# YqgE/AlgH family protein: how mutations in a helical minibinder change predicted binding

The target is a YqgE/AlgH family protein.

Target: MNPEEATPDHSIDLHGQLLLADPTLRDGLFCRSVVLLAEHSATNGAFGLVLNQPTGHVVGDLLKDEVFLPLRKVPVHQGGPVAQEQLTFSAFWWNHEKGSLRWSIRISAEDAIAHSQRPGTLVRAFIGYSGWSPGQLENELRSHSWITTKPDPTLLGKTHDKALWADVLRALSPFHRILAEAPEDPQMN

Starting binder: MSIEEIRRSARYRLRWLFYRTKDKGVSDEEIIEALFYLYGFWLQYKEEFTEDLRELLEELKREAEQ

Co-folded model of the target and the binder:
């Protein structure tokens, strides 16, 4: 893709970090979201998957082909607003040697099955994804739309539902602990 | 929204934050700063409201200790 002049001074690389929606962000899908930022570059923009919005379905509810049978109990989450007609598989695990989260995104059913057999590996289906054009995430960071943090080893063992956002936010500092308690009340005046 | 309506809203939300964070290792200054962070449209009144809010925090501490 090349329609775009890179924004050369926006070279911060945040791949592998979590984006926590700022408590004041009122974008419907992203409100109180926790996004894993899987790709981030000055030239290609960013790609992420919302972790904490389960659809209530498992793969077996949506994909009936025999090839998906071993994945039938894999939870389906809303990954973001882009390409919501597409279901993809991703795998996540903690690399204990490097102390970092690792992932493979948009993997085949065969690869997802193989990953599901590895202890400690989380396999998840996503409908849609989150995308940012070059410079867009950087502008949102300057506008304080997101709080960033590195994942810790407990992330994959937590329940990835509405409570995740506050749980991760509380761990950052006493100040963020207070922010995590803010009401979602639309009458914030 | 009048300044008095804003003041009442600030006091209401401070009470909410106090009781949800009491005994969790947070300071008065952190609570007040978080309030203005969360409700940034009040920031222009920060100097006017801070003493009122600190007085309210002292009242709330006494309430909580009963």
């Amino acid at each position: 893709m090349n329609p775009e002049e890179a924004t050369p001074d926006h070279s911060i690389d945040l791949h592998g970090q979590l984006l926590l929606a700022d408590p004041t962000l009122r974008d419907g899908l992203f409100c109180r979201s926790v996004v894993l930022l899987a790709e981030h570059s000055a030239t290609n923009g960013a790609f992420g998957l919302v972790l904490n919005q389960p659809t209530g379905h498992v793969v077996g509810d949506l994909l009936k082909d025999e090839v998906f049978l071993p994945l039938r109990k894999v939870p389906v989450h809303q990954g973001g607003p882009v390409a919501q007609e597409q279901l993809t598989f991703s795998a996540f695990w903690w690399n204990h040697e490097k102390g970092s989260l690792r992932w493979s995104i948009r993997i085949s059913a065969e690869d997802a099955i193989a990953h599901s057999q590895r202890p400690g590996t989380l396999v998840r289906a996503f409908i849609g994804y989150s995308g940012w054009s070059p410079g867009q995430l950087e502008n949102e960071l300057r506008s304080h739309s997101w709080i960033t943090t590195k994942p810790d080893p407990t992330l994959l063992g937590k329940t990835h539902d509405k409570a995740l956002w506050a749980d991760v936010l509380r761990a950052l500092s006493p100040f963020h602990r207070i922010l995590a308690e803010a009401p979602e009340d639309p009458q914030m005046n | 929204m009048s300044i008095e309506e804003i003041r009442r809203s600030a006091r209401y939300r401070l009470r909410w934050l106090f009781y949800r964070t009491k005994d969790k290792g947070v300071s008065d200054e952190e609570i007040i700063e978080a309030l203005f962070y969360l409700y940034g449209f009040w920031l222009q009144y920060k100097e006017e409201f801070t003493e009122d809010l600190r007085e309210l925090l002292e009242e709330l501490k006494r309430e909580a200790e009963q």

Every structure and every binding effect described here is computed; none has been measured.

## Helix 1 and the start of helix 2

The first candidate carries p.Arg13Ile, p.Arg20Asn and p.Ile31Tyr, and it ranks worse than the starting binder, which remains the baseline. In the baseline, binder Arg13 hydrogen-bonds through its side chain to the backbone of target Gln187 and rests against Met188. Further along helix 1, Arg20 forms a salt bridge with target Glu181, while Ile31 on helix 2 packs against target Ile178. The model does not place the mutant reliably, so its new contacts are unknown. Two positive charges are gone, and neither Ile13 nor Asn20 can form a salt bridge with an acidic residue such as Glu181, which probably contributes. The three effects cannot be separated.

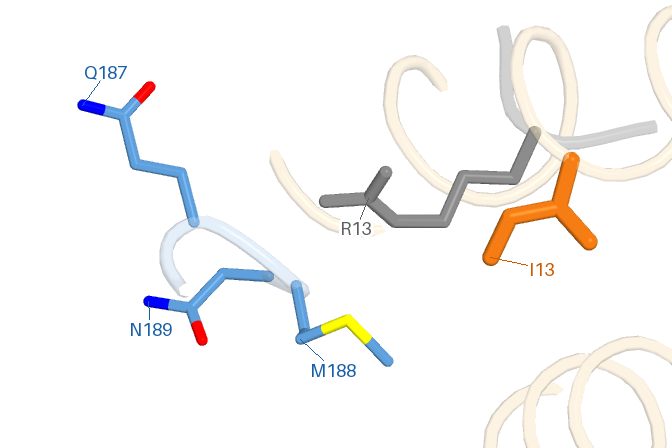
Close-up of p.Arg13Ile laid onto the earlier design's pose, with the old side chain gray, the new one orange and target residues Gln187, Met188 and Asn189 blue. In every panel, a dashed line is a polar contact in that particular model; only those that persist from model to model count as bonds in the text.

The next candidate has one mutation, p.Ile6Lys, near the start of helix 1. Its predicted binding is about level with the baseline, which stays in place. Neither Ile6 nor Lys6 has a lasting contact with the target in the model. With no target partner for the added charge, a neutral result is unsurprising.

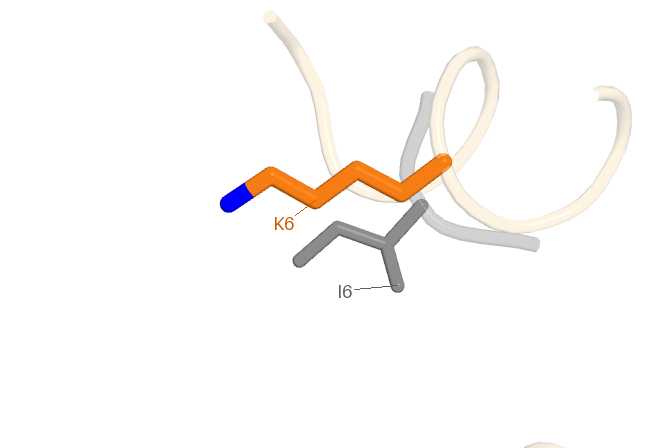
Close-up of p.Ile6Lys, where no target residue is close enough to be drawn.

## The turn facing Arg177

This candidate combines p.Lys24Met, at the end of helix 1, with p.Glu30Asp, at the start of helix 2. It ranks better and becomes the new baseline, so both mutations are carried forward. Lys24 originally lies against target Arg177 and hydrogen-bonds to it through its own backbone. Met24 still packs on Arg177 and adds target Glu181, though that hydrogen bond is no longer seen. Residue 30 touches Phe175 and Ile178 only lightly before and after, and nearby Val26 loses its packing on Pro174. A plausible reason for the gain is that Met24 removes a positive charge sitting beside the positive Arg177, but the share owed to Asp30 is unknown.

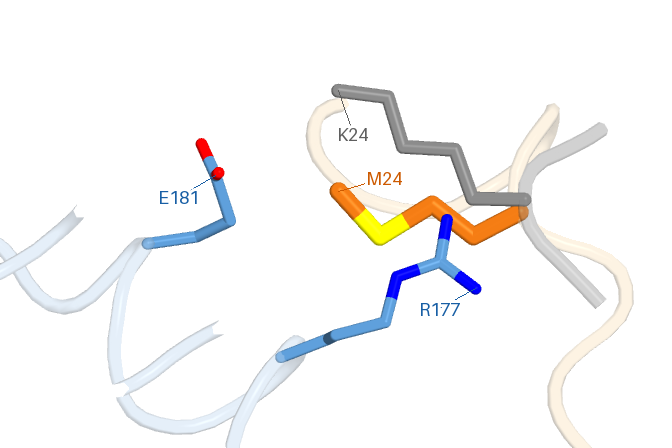
Close-up of p.Lys24Met beside target residues Arg177 and Glu181.

## Leu38, Phe41 and the binder's N-terminus

A candidate with p.Ser9Ala and p.Leu38Phe is less likely to bind, by the model, and the baseline is kept. Ser9, on helix 1, only grazes target Met188. Leu38, on helix 2, is more engaged, packing on target Pro23, Leu179 and Ala182. No dependable placement emerges for the mutant. Phe is bulkier than Leu and may not fit among these residues, although the pairing with Ala9 leaves that unproven.

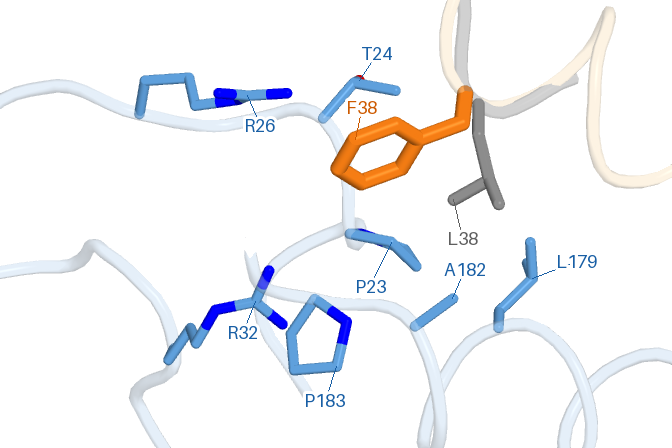
Close-up of p.Leu38Phe, with target residues Pro23, Thr24, Arg26, Arg32, Leu179, Ala182 and Pro183.

Next come p.Arg13Ala, p.Asp23Arg and p.Phe41Lys together. Predicted binding is essentially unchanged, and none of the three is kept. Phe41, on helix 2, makes no lasting target contact in the baseline. Lys41 makes several: a salt bridge with target Asp22, packing on Thr24, and side-chain hydrogen bonds to the backbone of Ser143 and His144. The binder also shifts, bringing Met1 and Ser9 onto Gln187 and Leu17 onto Glu181, while Trp16 loses its packing on Glu181. Ala13 packs on Pro186, and residue 23 contacts nothing before or after. The new contacts at Lys41 may be offset by losses elsewhere, but this combination cannot show where.

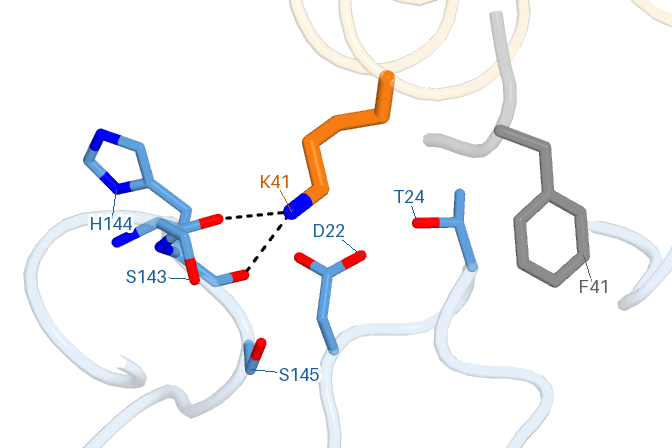
Close-up of p.Phe41Lys, with the old binder laid onto the new pose and target residues Asp22, Thr24, Ser143, His144 and Ser145.

Another candidate joins p.Met1Phe, p.Glu33Trp and p.Leu38Phe. It ranks far worse, and the baseline does not change. Met1 has only a marginal contact with target Met188, whereas Glu33 packs on target Phe175 and Leu38 sits on Pro23, Leu179 and Ala182. The model gives no trustworthy pose for the three aromatic replacements. All of them add bulk, which may be hard to accommodate here. Leu38Phe has now appeared in two weaker combinations, yet never alone.

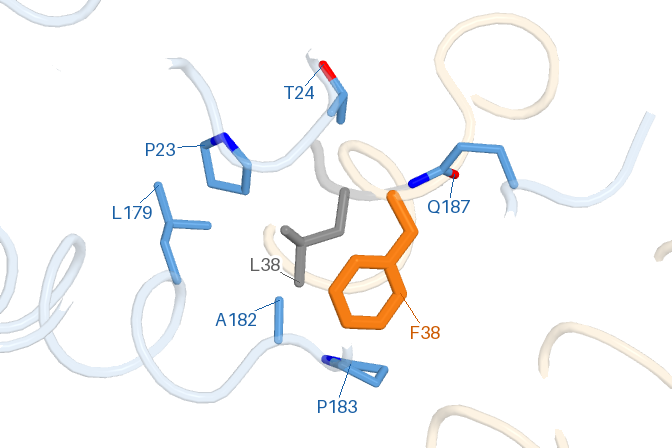
Close-up of p.Leu38Phe laid onto the earlier design's pose, with target residues Pro23, Thr24, Leu179, Ala182, Pro183 and Gln187.

## The length of helix 1

The mutation p.Ile6Lys returns, now on the baseline with Met24 and Asp30. Once again it leaves the ranking about the same and is not adopted. Residue 6 has no durable target contact with either side chain, so the same reading applies: a change of charge with no partner at the interface has little predicted effect.

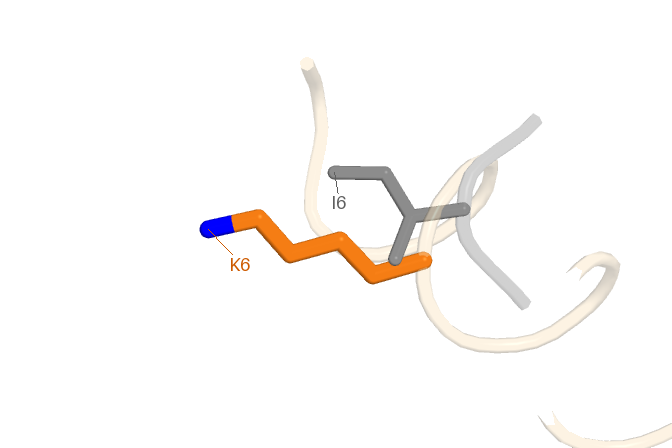
Close-up of p.Ile6Lys on the updated baseline, where no target residue is close enough to be drawn.

One candidate shortens two helix 1 side chains, with p.Arg13Ala and p.Thr21Ala. The modelled interaction gets much weaker, and the baseline holds. Arg13 now touches Pro186 and Met188 only lightly, while Thr21 packs firmly on target Ile178 and Glu181. The mutant's placement is too uncertain to read. Since Arg13Ala also occurs in the earlier candidate that matches the baseline, suspicion falls on Thr21Ala, whose smaller side chain offers less surface for packing. That remains an inference, because Thr21Ala is not tested alone.

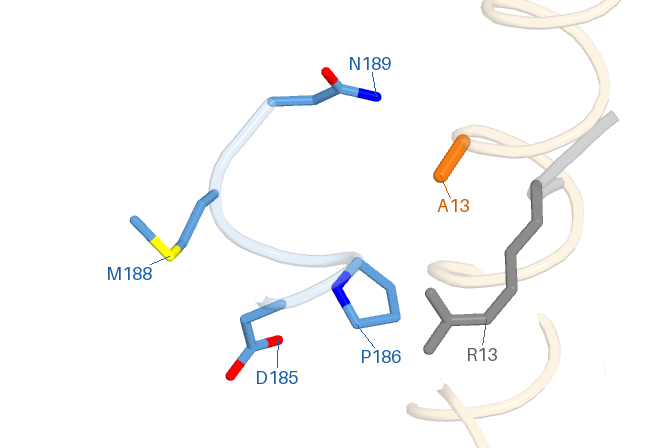
Close-up of p.Arg13Ala, with target residues Asp185, Pro186, Met188 and Asn189.

The same Arg13Ala is then combined with p.Leu17Ile and p.Phe41Gln. This candidate ranks about level with the baseline, and its mutations are left behind. Leu17 packs on target Ile178; Ile17 touches Ile178 and Pro183 only lightly. Ala13 has no lasting contact, and neither does Gln41, in contrast to Lys41. Tyr12 gains packing on Gln187. Leu and Ile are similar in size and greasiness, which may be why the exchange is tolerated in this combination.

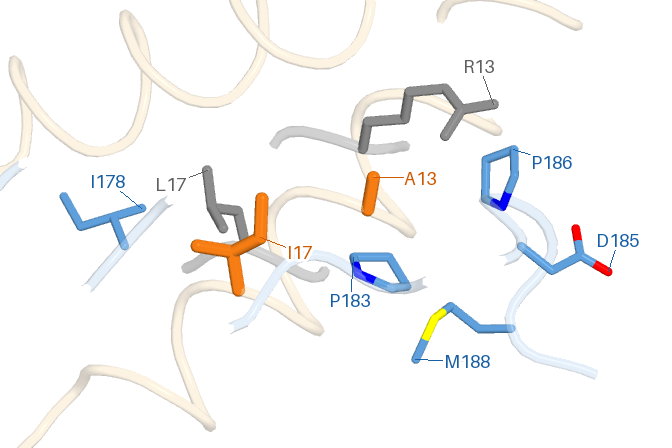
Close-up of p.Leu17Ile and p.Arg13Ala, with target residues Ile178, Pro183, Asp185, Pro186 and Met188.

The single mutation p.Arg8Gln follows. It is predicted to make no real difference, and Arg8 stays. Neither side chain has a steady contact with the target, so losing the positive charge here apparently removes nothing the interface depends on.

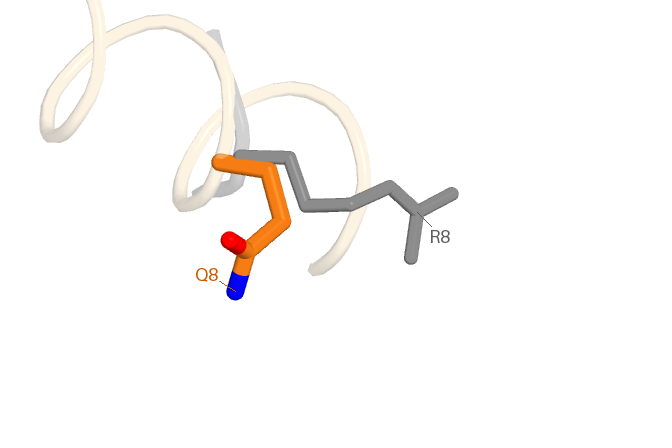
Close-up of p.Arg8Gln, where no target residue is close enough to be drawn.

## The Asp22 side of helix 2

Here p.Phe41Lys is tried by itself. It is expected to help: the candidate ranks better and becomes the new baseline, with Lys41 carried forward. As before, Lys41 forms a salt bridge with target Asp22, packs on Thr24 and hydrogen-bonds through its side chain to the backbone of His144. The binder again shifts. Ile6 now packs on Gln187, while Arg13 packs on Pro183 and hydrogen-bonds to the backbone of Glu184; Trp16 loses its packing on Glu181. The likeliest reason for the gain is the pairing of opposite charges at Asp22. Comparison with the earlier combination suggests that Arg13Ala, Asp23Arg or both cancel this benefit.

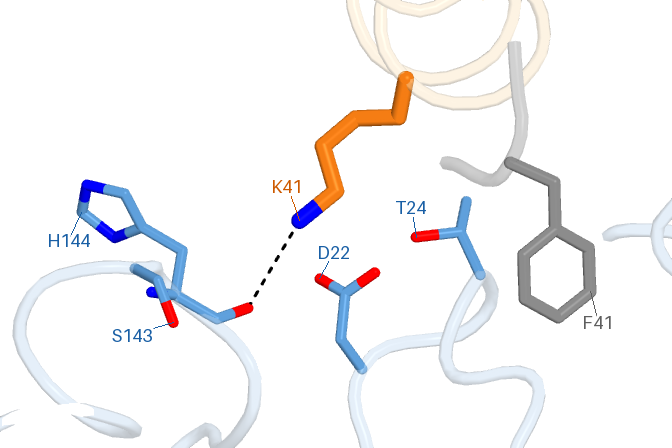
Close-up of p.Phe41Lys, with the old binder laid onto the new pose and target residues Asp22, Thr24, Ser143 and His144.

## Arg177, Phe175 and the outer face of helix 2

A candidate with p.Tyr12Lys, p.Val26Glu and p.Glu33Asp has stronger predicted binding. All three mutations enter the new baseline. Val26, in the loop between the helices, packs on target Pro174 and Ile178. Glu26 gives up Pro174 but keeps Ile178 and gains a salt bridge with Arg177. Asp33 still packs on Phe175, as Glu33 did, and residue 12 has no steady contact in either form. Met24 loses its packing on Arg177. The new salt bridge is the clearest candidate for the cause, although the three contributions are not separated.

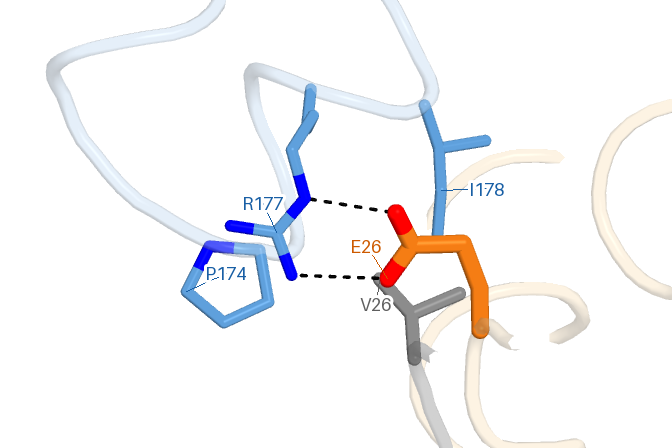
Close-up of p.Val26Glu, with target residues Pro174, Arg177 and Ile178.

The mutation p.Gly40Leu, on helix 2, leaves predicted binding about where it was, and Gly40 is retained. Neither residue makes a lasting contact with the target. The added greasy side chain finds no target surface to cover, which fits the flat result.

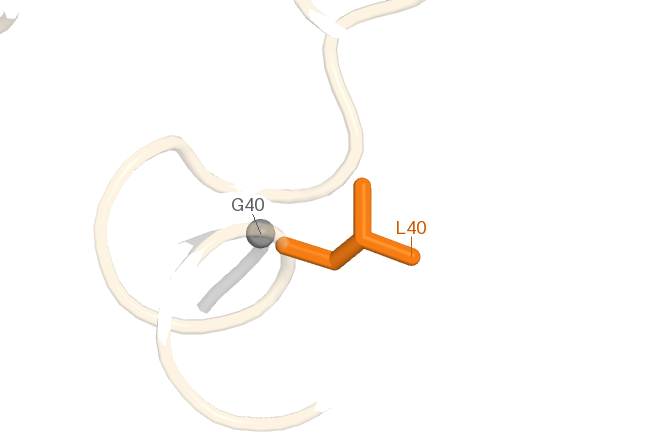
Close-up of p.Gly40Leu, where no target residue is close enough to be drawn.

## Leu17, Tyr37 and Leu38 at the center

Two mutations, p.Leu17Ser and p.Asp30Asn, make the next candidate. It is much less likely to bind, by the model, and the baseline survives. Leu17 now packs on target Glu181, Ala182 and Pro183, while Asp30 only brushes Pro174 and Ile178. The mutant has no reliable modelled placement. Ser is smaller and more polar than Leu, so it is poorly suited to replace that packing; this is the more likely cause, though Asp30Asn cannot be excluded.

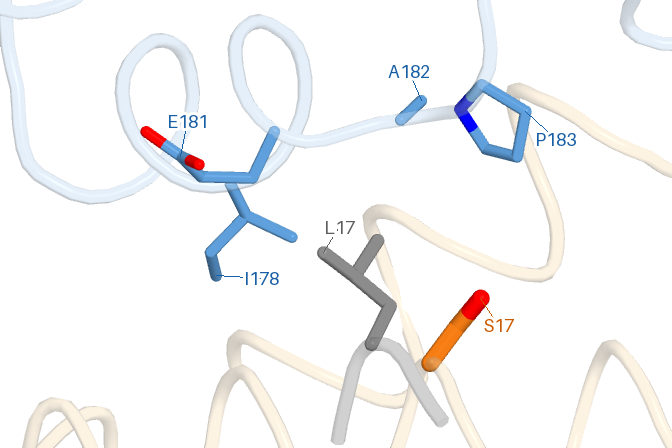
Close-up of p.Leu17Ser, with target residues Ile178, Glu181, Ala182 and Pro183.

A further candidate changes three contacting residues at once: p.Leu17Phe, p.Tyr37Phe and p.Leu38Met. It is predicted to hurt badly, and the baseline remains. Besides the Leu17 contacts, Tyr37 hydrogen-bonds to target Asp22 and packs on Asp22, Phe175 and Leu179, while Leu38 packs on Pro23, Leu179 and Ala182. The model cannot settle where the mutant sits. Phe37 lacks the hydroxyl group and so cannot keep Tyr37's side-chain hydrogen bond, a probable part of the loss. How much belongs to each mutation is unresolved.

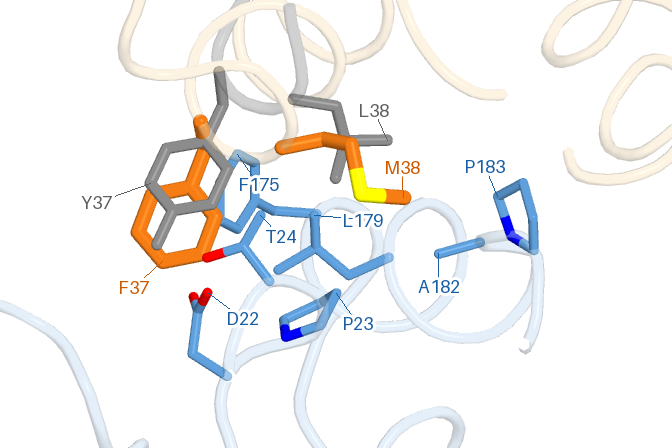
Close-up of p.Leu38Met and p.Tyr37Phe, with target residues Asp22, Pro23, Thr24, Phe175, Leu179, Ala182 and Pro183.

On the same helix, the candidate with p.Phe36Glu ranks better than the baseline and replaces it. Neither Phe36 nor Glu36 has a steady target contact, and the one listed change is a loss: the backbone of Trp42 no longer hydrogen-bonds to Gln187. The contacts therefore do not explain the gain.

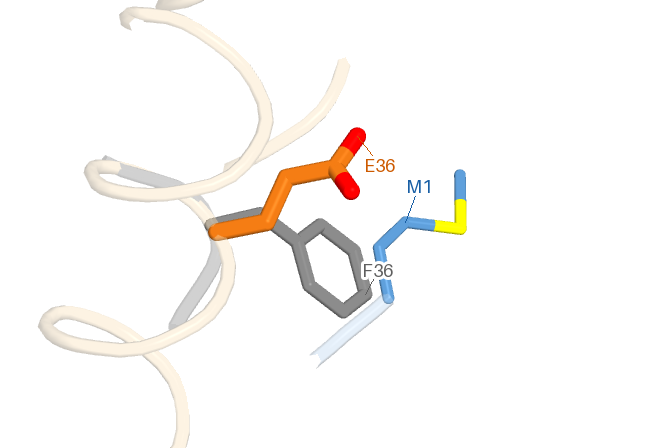
Close-up of p.Phe36Glu, with Met1 of the target drawn.

## The complete interface

The last baseline is the overall best, ranking far better than the starting binder. It carries Lys12, Met24, Glu26, Asp30, Asp33, Glu36 and Lys41, and its predicted interface is confident.

Final binder: MSIEEIRRSARKRLRWLFYRTKDMGESDEDIIDALEYLYGKWLQYKEEFTEDLRELLEELKREAEQ

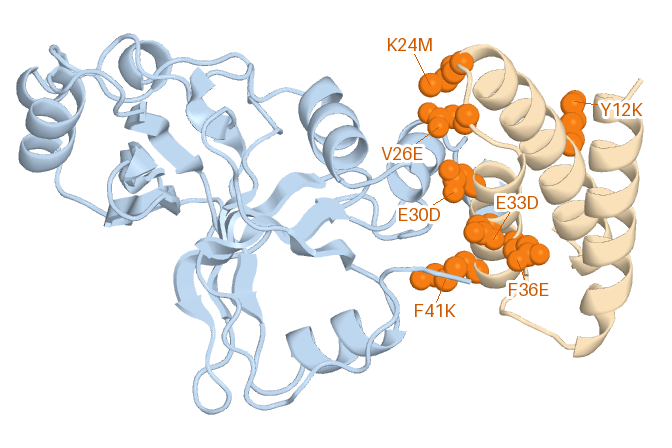
The whole final complex, with the target pale blue, the binder pale orange and the side chains that differ from the start shown as orange spheres.

## What this target wants from a binder

The predictions favor a greasy center with charges matched around it. Leu17 and Leu38 pack against Leu179, Ala182 and their neighbors, with Ile31 and Ala34 on Ile178. Medium-sized aliphatic side chains suit this center. Ile17 is tolerated in one combination, but combinations with Ser17, Phe17, Phe38 or Met38 all rank worse. Thr21 also seems worth keeping, and so does Tyr37, which pairs packing with a hydrogen bond to Asp22; neither has been tested alone.

Around the center, charge should oppose charge. Lys41 near Asp22 has the clearest support, because it helps as a single mutation; in the final model it holds the backbone of Ser143 and His144 and packs on Thr24. Glu26 opposite Arg177 and Arg20 opposite Glu181 follow the same logic, with evidence only from combinations. Met24 appears to suit the Arg177 side better than Lys24, and a small acidic residue is accepted at position 33 against Phe175.

Arg13 is less certain: Ala13 is tolerated in two combinations, but the final pose gives Arg13 a hydrogen bond to the backbone of Glu184 that those candidates lacked. Positions 8 and 40 have little predicted influence, as did position 6 before the binder shifted. Position 36 favors Glu for reasons the contacts do not reveal. The predictions advise against adding bulk at the center, cutting back its packing side chains, or giving up a charge that already has a partner.